Reading the interface between a minibinder and an Ltp-like domain

The starting design was a 67-residue minibinder, modelled against the Ltp-like helix-turn-helix region of a putative host cell surface-exposed lipoprotein. Every structure and outcome here came from computational prediction, and no binding was measured.

Target sequence: MSTDSNSNSNTNTSNTNTTPSAEQATEVKAEDTSVPKEYKSALNKAASYANTMHMSKRGVYDQLVSDYGEKFSAEAAQYAIDNVKADWNANALAKAKNYQNTMNMSPAAIHDQLTSEYGEKFTQAEADYAIQHLND

Starting binder sequence: MEEPINKLMELEDKNGKKYYVSVDAIKSGDEVRIIRISIYNPSELDEESVKEIAEKAVKRFLEEVKQ

Folding the sequences together gives this model.
Amino acid sequence: MSTDSNSNSNTNTSNTNTTPSAEQATEVKAEDTSVPKEYKSALNKAASYANTMHMSKRGVYDQLVSDYGEKFSAEAAQYAIDNVKADWNANALAKAKNYQNTMNMSPAAIHDQLTSEYGEKFTQAEADYAIQHLND
Amino acid sequence: MEEPINKLMELEDKNGKKYYVSVDAIKSGDEVRIIRISIYNPSELDEESVKEIAEKAVKRFLEEVKQ
């Protein structure tokens, strides 16, 4: 008697592409594909902050480690900003356009806001990029 | 589903000095969580002014979102 119901598996959750394969991975260090879960969580949060909120790299890091934010370890936050796929120049430009269009701020004031430690915390190069492209 | 929200505002401290402020938050249903507050002022900020402006920014942001 075999009433084995089909155990329709929970198919693999969200079918991640199987990694590009082990043959390349050996060059990268017989990778332990098992990244600590805290690091993966931090990376996911970093992607959200960077790509949906257009935050700077430093701003994302600070939010990830902050006791008033996500409270990740410094190592997890560093892993996250090192691995997140984000265009930091584009983020600076998006913020700059928002300041210009919403608050009518001058390019010089926007540059200051983009680089300020109490502001957006972009690098000088990122803010320069944003100002150069503000009217594109 | 979580929705990012950004609000820009102009605030004054008790001395009449003006600041541009950006508030980033996430809205999920009826809940709103402020992620960070970015404060611009062309002159040097002091800690007391930053605290005062951040508190005003939180209050105004929450009033605007609840409306």

The binder laid three strands across the target's helices and loops. On the first two strands, its L8, Y20 and S22 met a target patch formed by N98, Y99, T102, M103 and M105, while its D24, I26 and third-strand I35 gathered around target M53. The third strand continued past the target loop containing Y118, G119 and E120, and binder L45 and V50 rested against Y118. Each step was made on the best design so far, the current lead, and compared with it.

Step 1. Within the binder, the D46T change was predicted to leave affinity about the same. Neither aspartate nor threonine at this loop position kept steady contact with the target, which probably explains why removing the charge mattered little. Elsewhere, binder Y40 gained a hydrogen bond to target D112, and binder I35 lost its backbone hydrogen bond to target Q63. The starting design remained the lead.

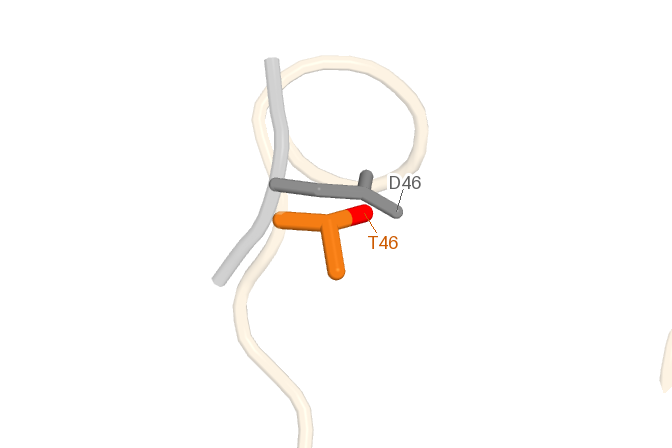
The D46T change, with the old side chain gray and the new one orange; target residues, blue in these close-ups, are too distant to be drawn here. Throughout, dashed lines are the polar contacts of just the one model drawn; the text goes by what most predictions agree on, which may be fewer bonds.

Step 2. Under S22M/S38N, the modelled interface became far weaker. Binder S22, on the second strand, had sat against target Y99, and S38, on the third, had nestled against target G119 and hydrogen-bonded to its backbone. The variant could not be placed reliably, so its contacts were unknown. Larger side chains may have crowded these close approaches, but neither change could be blamed individually.

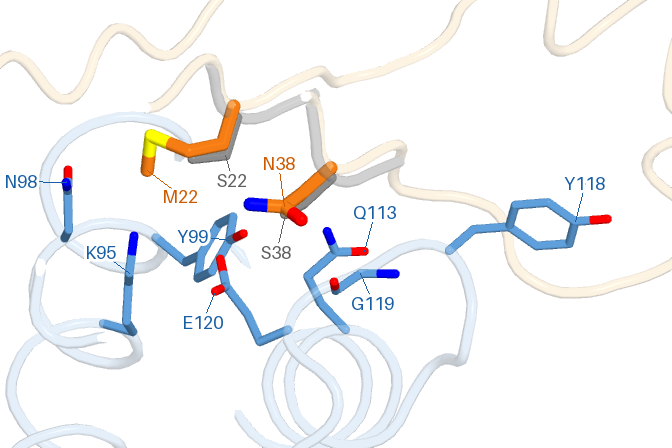
S22M/S38N, shown with target residues including Y99, G119 and E120.

Step 3. Incorporating I35M/I39Y was predicted to reduce affinity sharply. On the third strand, binder I35 had lain against target Y49, M53 and Q63, and I39 had shared a backbone-to-backbone hydrogen bond with target Y118. The model found no dependable arrangement for the variant. Isoleucine's branched shape favors strands, so replacing both may have unsettled this one, though the two effects were not separated.

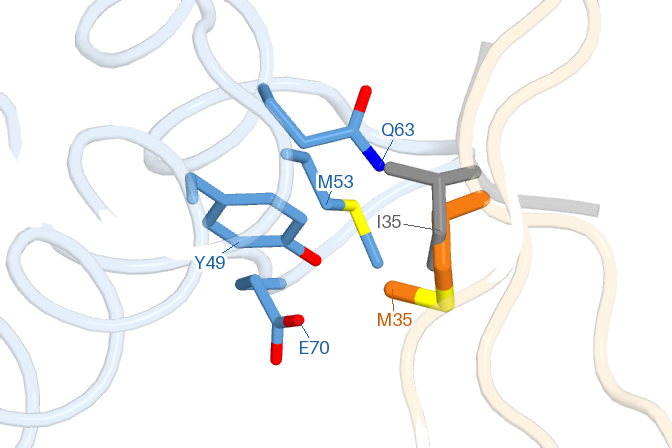
The I35M change, with target Y49, M53, Q63 and E70.

Step 4. With I5F/S22I adopted, the binder was expected to hold the target more loosely. Binder I5, on the first strand, had only grazed target M53, while S22 had met target Y99. The variant's position on the target was uncertain. As in step 2, a larger residue at 22 accompanied a decline, which hinted at limited room, but again a second change clouded the reading.

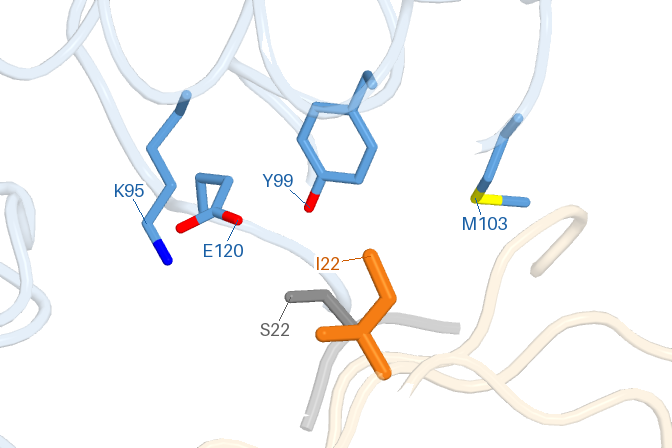
The S22I change, with target K95, Y99, M103 and E120.

Step 5. Swapped into the current lead, P4L impaired predicted binding. Binder P4, on the first strand, had only brushed target T52 and M53, and the leucine variant gave no trustworthy placement. Such light contacts did not explain the loss; proline's restraint on the backbone may have been what mattered.

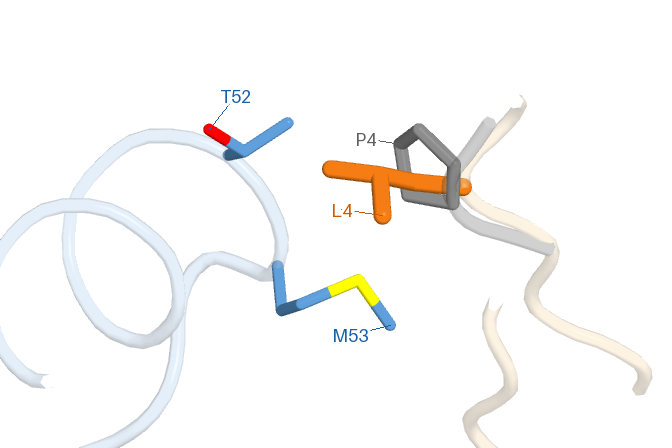
P4L beside target T52 and M53.

Step 6. What L8F did to computed binding, relative to the current lead, was reduce it. Binder L8, on the first strand, had fitted among target N98, Y99, T102 and M103. The phenylalanine variant could not be docked with confidence. Both residues are hydrophobic, so the likelier problem was shape: a broad, rigid ring may not have suited that space.

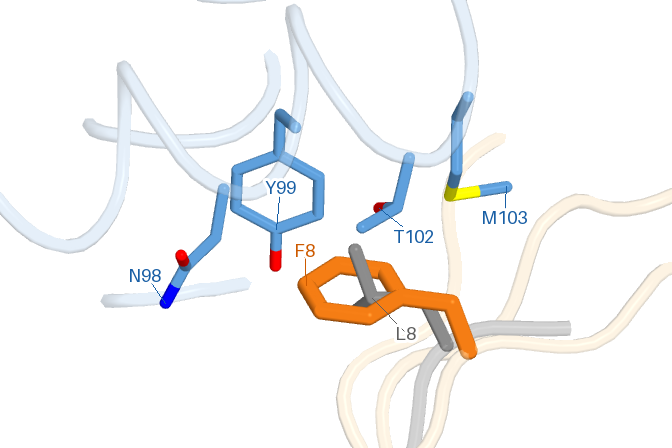
L8F among target N98, Y99, T102 and M103.

Step 7. The Y20G change decreased the binder's predicted affinity. Binder Y20, on the second strand, had covered target M103 and M105, and without it the model settled on no reliable complex. Glycine offers no side chain to bury against methionines and tends to destabilize strands, and either could have contributed.

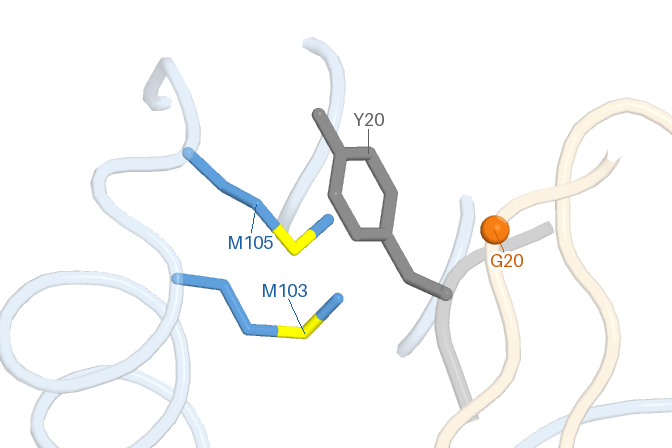
Y20G next to target M103 and M105.

Step 8. Under N6I/A25M, the predicted interface became weaker. Binder N6, on the first strand, had hydrogen-bonded to target N98, whereas A25, on the second, had scarcely reached target M53. The new arrangement was unresolved. Isoleucine's side chain cannot form that hydrogen bond, a plausible cost, but the added bulk at 25 could also have been responsible.

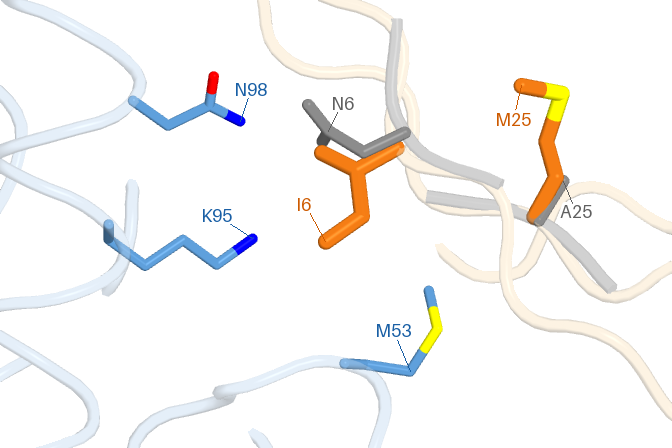
N6I/A25M, with target M53, K95 and N98.

Step 9. Incorporating R33W greatly reduced predicted affinity. Binder R33, on the third strand, had formed a salt bridge with target E70 while lying near the like-charged target K45. No convincing placement emerged with tryptophan. Losing the bridge and putting a large ring among charged residues probably outweighed any relief from repulsion.

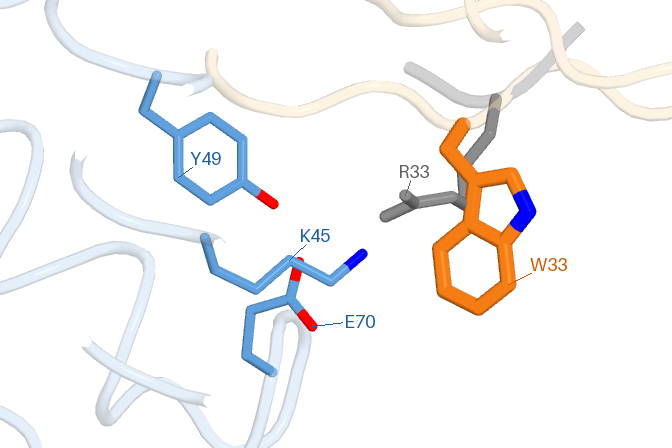
R33W near target K45, Y49 and E70.

Step 10. Once R36Q was adopted, the binder was predicted to bind far more tightly. On the third strand, binder R36 had contacted target M55 and E120, with a salt bridge to E120 and a hydrogen bond to the backbone of target G119. Glutamine kept only the M55 contact and a hydrogen bond to E120. Nearby, binder I35 reached M55 and binder S38 reached E120, although I35 lost its backbone bond to target Q63. The shorter, neutral side chain may have let the strand seat more closely, which would be worth more than a salt bridge. This variant became the current lead.

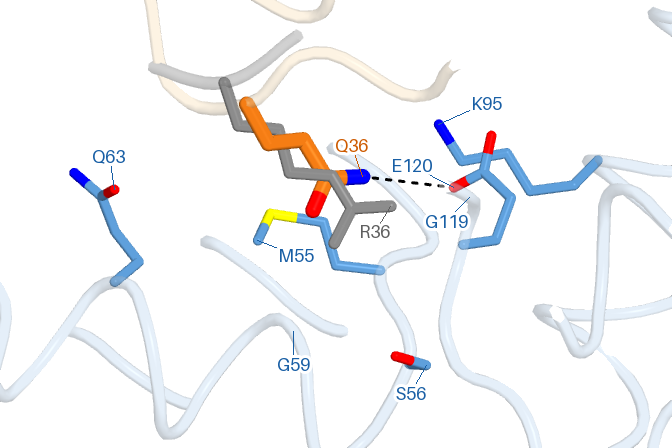
R36Q, with target residues including M55, G119 and E120.

Step 11. Swapped into the new lead, D24Q severely impaired modelled binding. Binder D24, on the second strand, had touched target M53 and formed a salt bridge with target K95, despite the nearby negative charge of target E120. Glutamine still touched M53 and hydrogen-bonded to its backbone and to K95, but binder N6 lost its bond to target N98, and binder S38 its contact with E120. Here the short, charged side chain seemed valuable, and neutral hydrogen bonds a poor substitute.

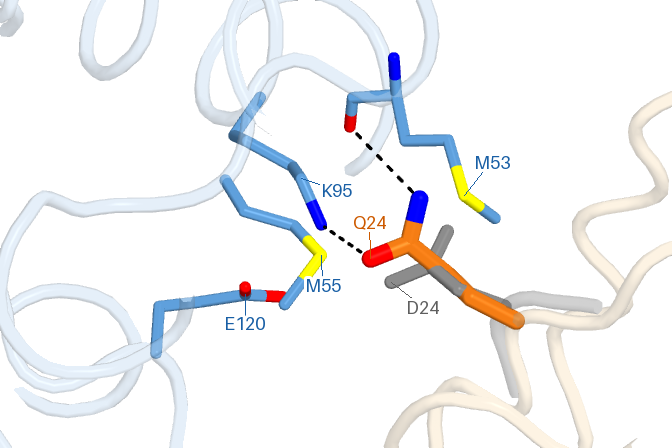
D24Q, with target M53, M55, K95 and E120.

Step 12. The predicted effect of Q36W was to reduce binding. Tryptophan kept the contact with target M55, spread to target G59, D62 and K121, and hydrogen-bonded to the G119 backbone, but gave up glutamine's bond to E120. Binder Y20 gained a backbone bond to target Q113, while binder P4 lost contact with target T52. Touching more of the target was not enough: both tryptophan and arginine fared worse than glutamine, suggesting that this site suited a moderately sized polar residue.

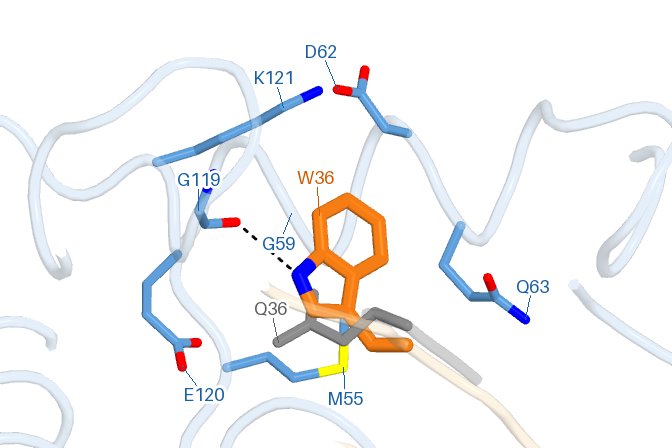
Q36W, with target residues including M55, G59, D62, G119 and K121.

Step 13. Within the binder, D24Q/A25W caused a steep fall in predicted affinity. It removed the salt bridge from binder D24 to target K95 and enlarged binder A25, at the fringe of target M53. The complex could not be modelled with confidence. D24Q had already been very costly alone, so tryptophan evidently offered no rescue, and its own effect remained unclear.

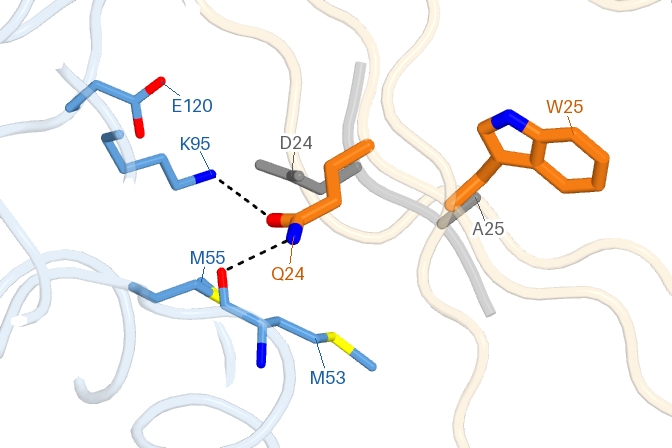
D24Q/A25W, with target M53, M55, K95 and E120.

Step 14. Under Y40L, the computed interface became much weaker. In the current lead, binder Y40 on the third strand lay against target A109, D112 and Q113. Leucine touched target M105 and Q113, with a backbone hydrogen bond to Q113, but did not reach A109 or D112. Binder Y20 also lost target M105, and binder S38 lost target E120. The long aromatic side chain probably spanned this helical surface in a way leucine could not.

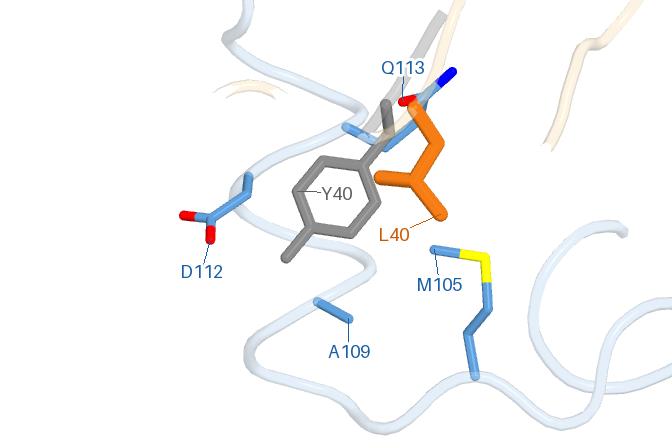
Y40L, with target M105, A109, D112 and Q113.

Step 15. Incorporating Y20I boosted predicted affinity. Isoleucine preserved the contacts with target M103 and M105, added one with target Y99, and made a backbone hydrogen bond to target Q113. Together with the glycine result, this suggested that position 20 needed hydrophobic bulk but no ring, and that a compact, strand-favoring residue fitted better. Y20I was carried forward alongside R36Q.

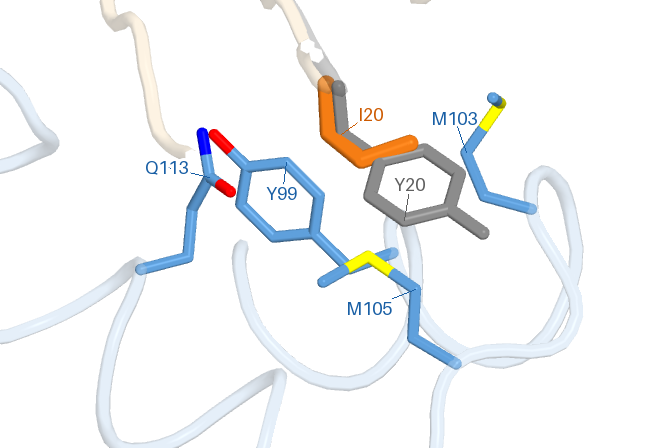
Y20I, with target Y99, M103, M105 and Q113.

Step 16. With L8M/E10K in place, the binder was expected to bind more tightly. Binder M8 met the same target residues as leucine had: N98, Y99, T102 and M103. Further along the first strand, K10 rested against M103, which glutamate had only skimmed. Binder I20, S38 and Y40 lost contact with target Y99, E120 and D112, respectively. Flexible methionine may have adapted where phenylalanine could not, and lysine's hydrocarbon stem may have helped cover M103, but neither change was tested alone. Both joined the lead.

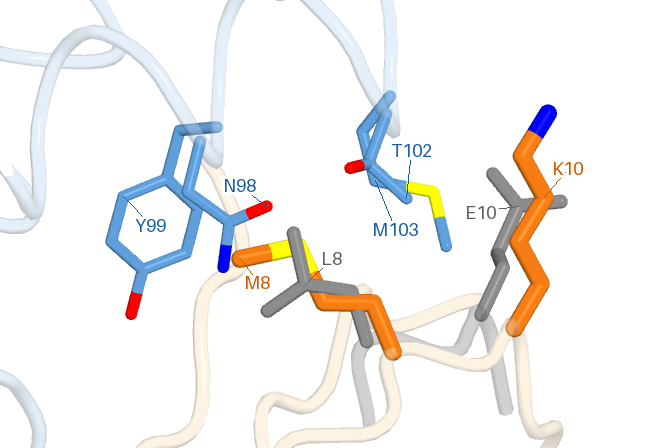
L8M/E10K, with target N98, Y99, T102 and M103.

Step 17. Swapped into the current lead, L45F impaired predicted binding. Both side chains at this binder loop position leaned on target Y118, and binder I20, S38 and Y40 even regained the contacts lost in step 16. The contacts therefore did not account for the decline, and the lead kept L45.

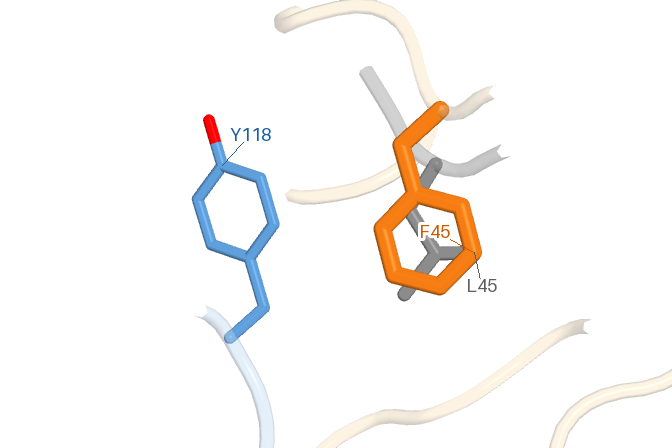
L45F beside target Y118.

Step 18. What V50A did to predicted binding was reduce it. Alanine, in the binder's helix, still touched target Y118, and binder S38 and Y40 regained target E120 and D112. These contacts gave no clear explanation, though the smaller side chain may have supported Y118, or the binder's own fold, less well. The lead kept V50.

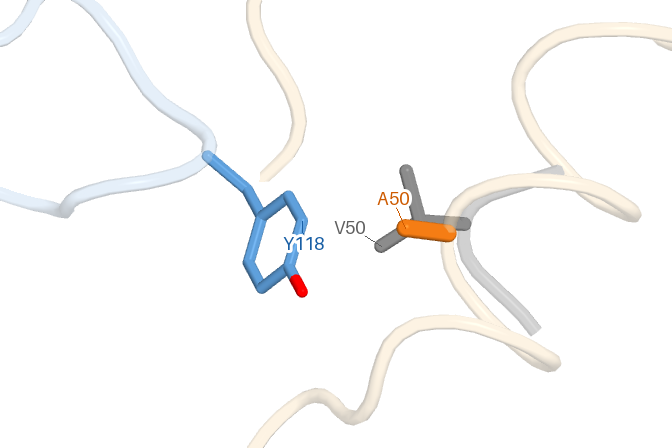
V50A beside target Y118.

The best design overall was the lead from step 16, carrying L8M/E10K/Y20I/R36Q. It was predicted to bind far better than the starting design, with a confidently modelled interface.

Final binder sequence: MEEPINKMMKLEDKNGKKYIVSVDAIKSGDEVRIIQISIYNPSELDEESVKEIAEKAVKRFLEEVKQ

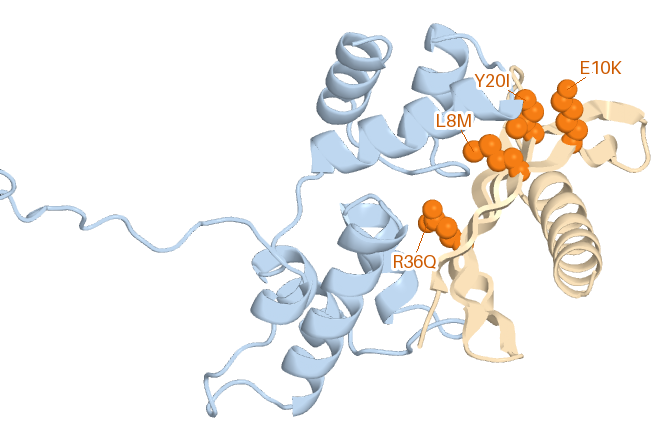
The whole final complex, with the target pale blue, the binder pale orange and the side chains that differ from the start as orange spheres.

For this target, the predictions favored well-fitted hydrophobic side chains over its exposed methionines and tyrosines. Binder I20 covered target M103 and M105, joined at M103 by M8 and K10, which were supported only as a pair. Binder I26 and I35 lay on target M53, L45 and V50 on Y118, and the aromatic Y40 across A109 and Q113.

Among polar positions, the predictions favored neutral glutamine at binder 36, beside target M55 and E120, but charged residues at 24 and 33, where aspartate paired with target K95 and arginine with target E70. The best design also retained N6, the small serines at 22 and 38, and the backbone bond from I39 to target Y118, although these positions, like 35, were altered only in paired changes.

The predictions argued against aromatic rings at binder positions 8, 33, 36 and 45, against trimming 20 to glycine, 40 to leucine or 50 to alanine, and against leucine in place of P4 or glutamine in place of D24. Throughout, fit appeared to matter more than how much of the target a side chain touched.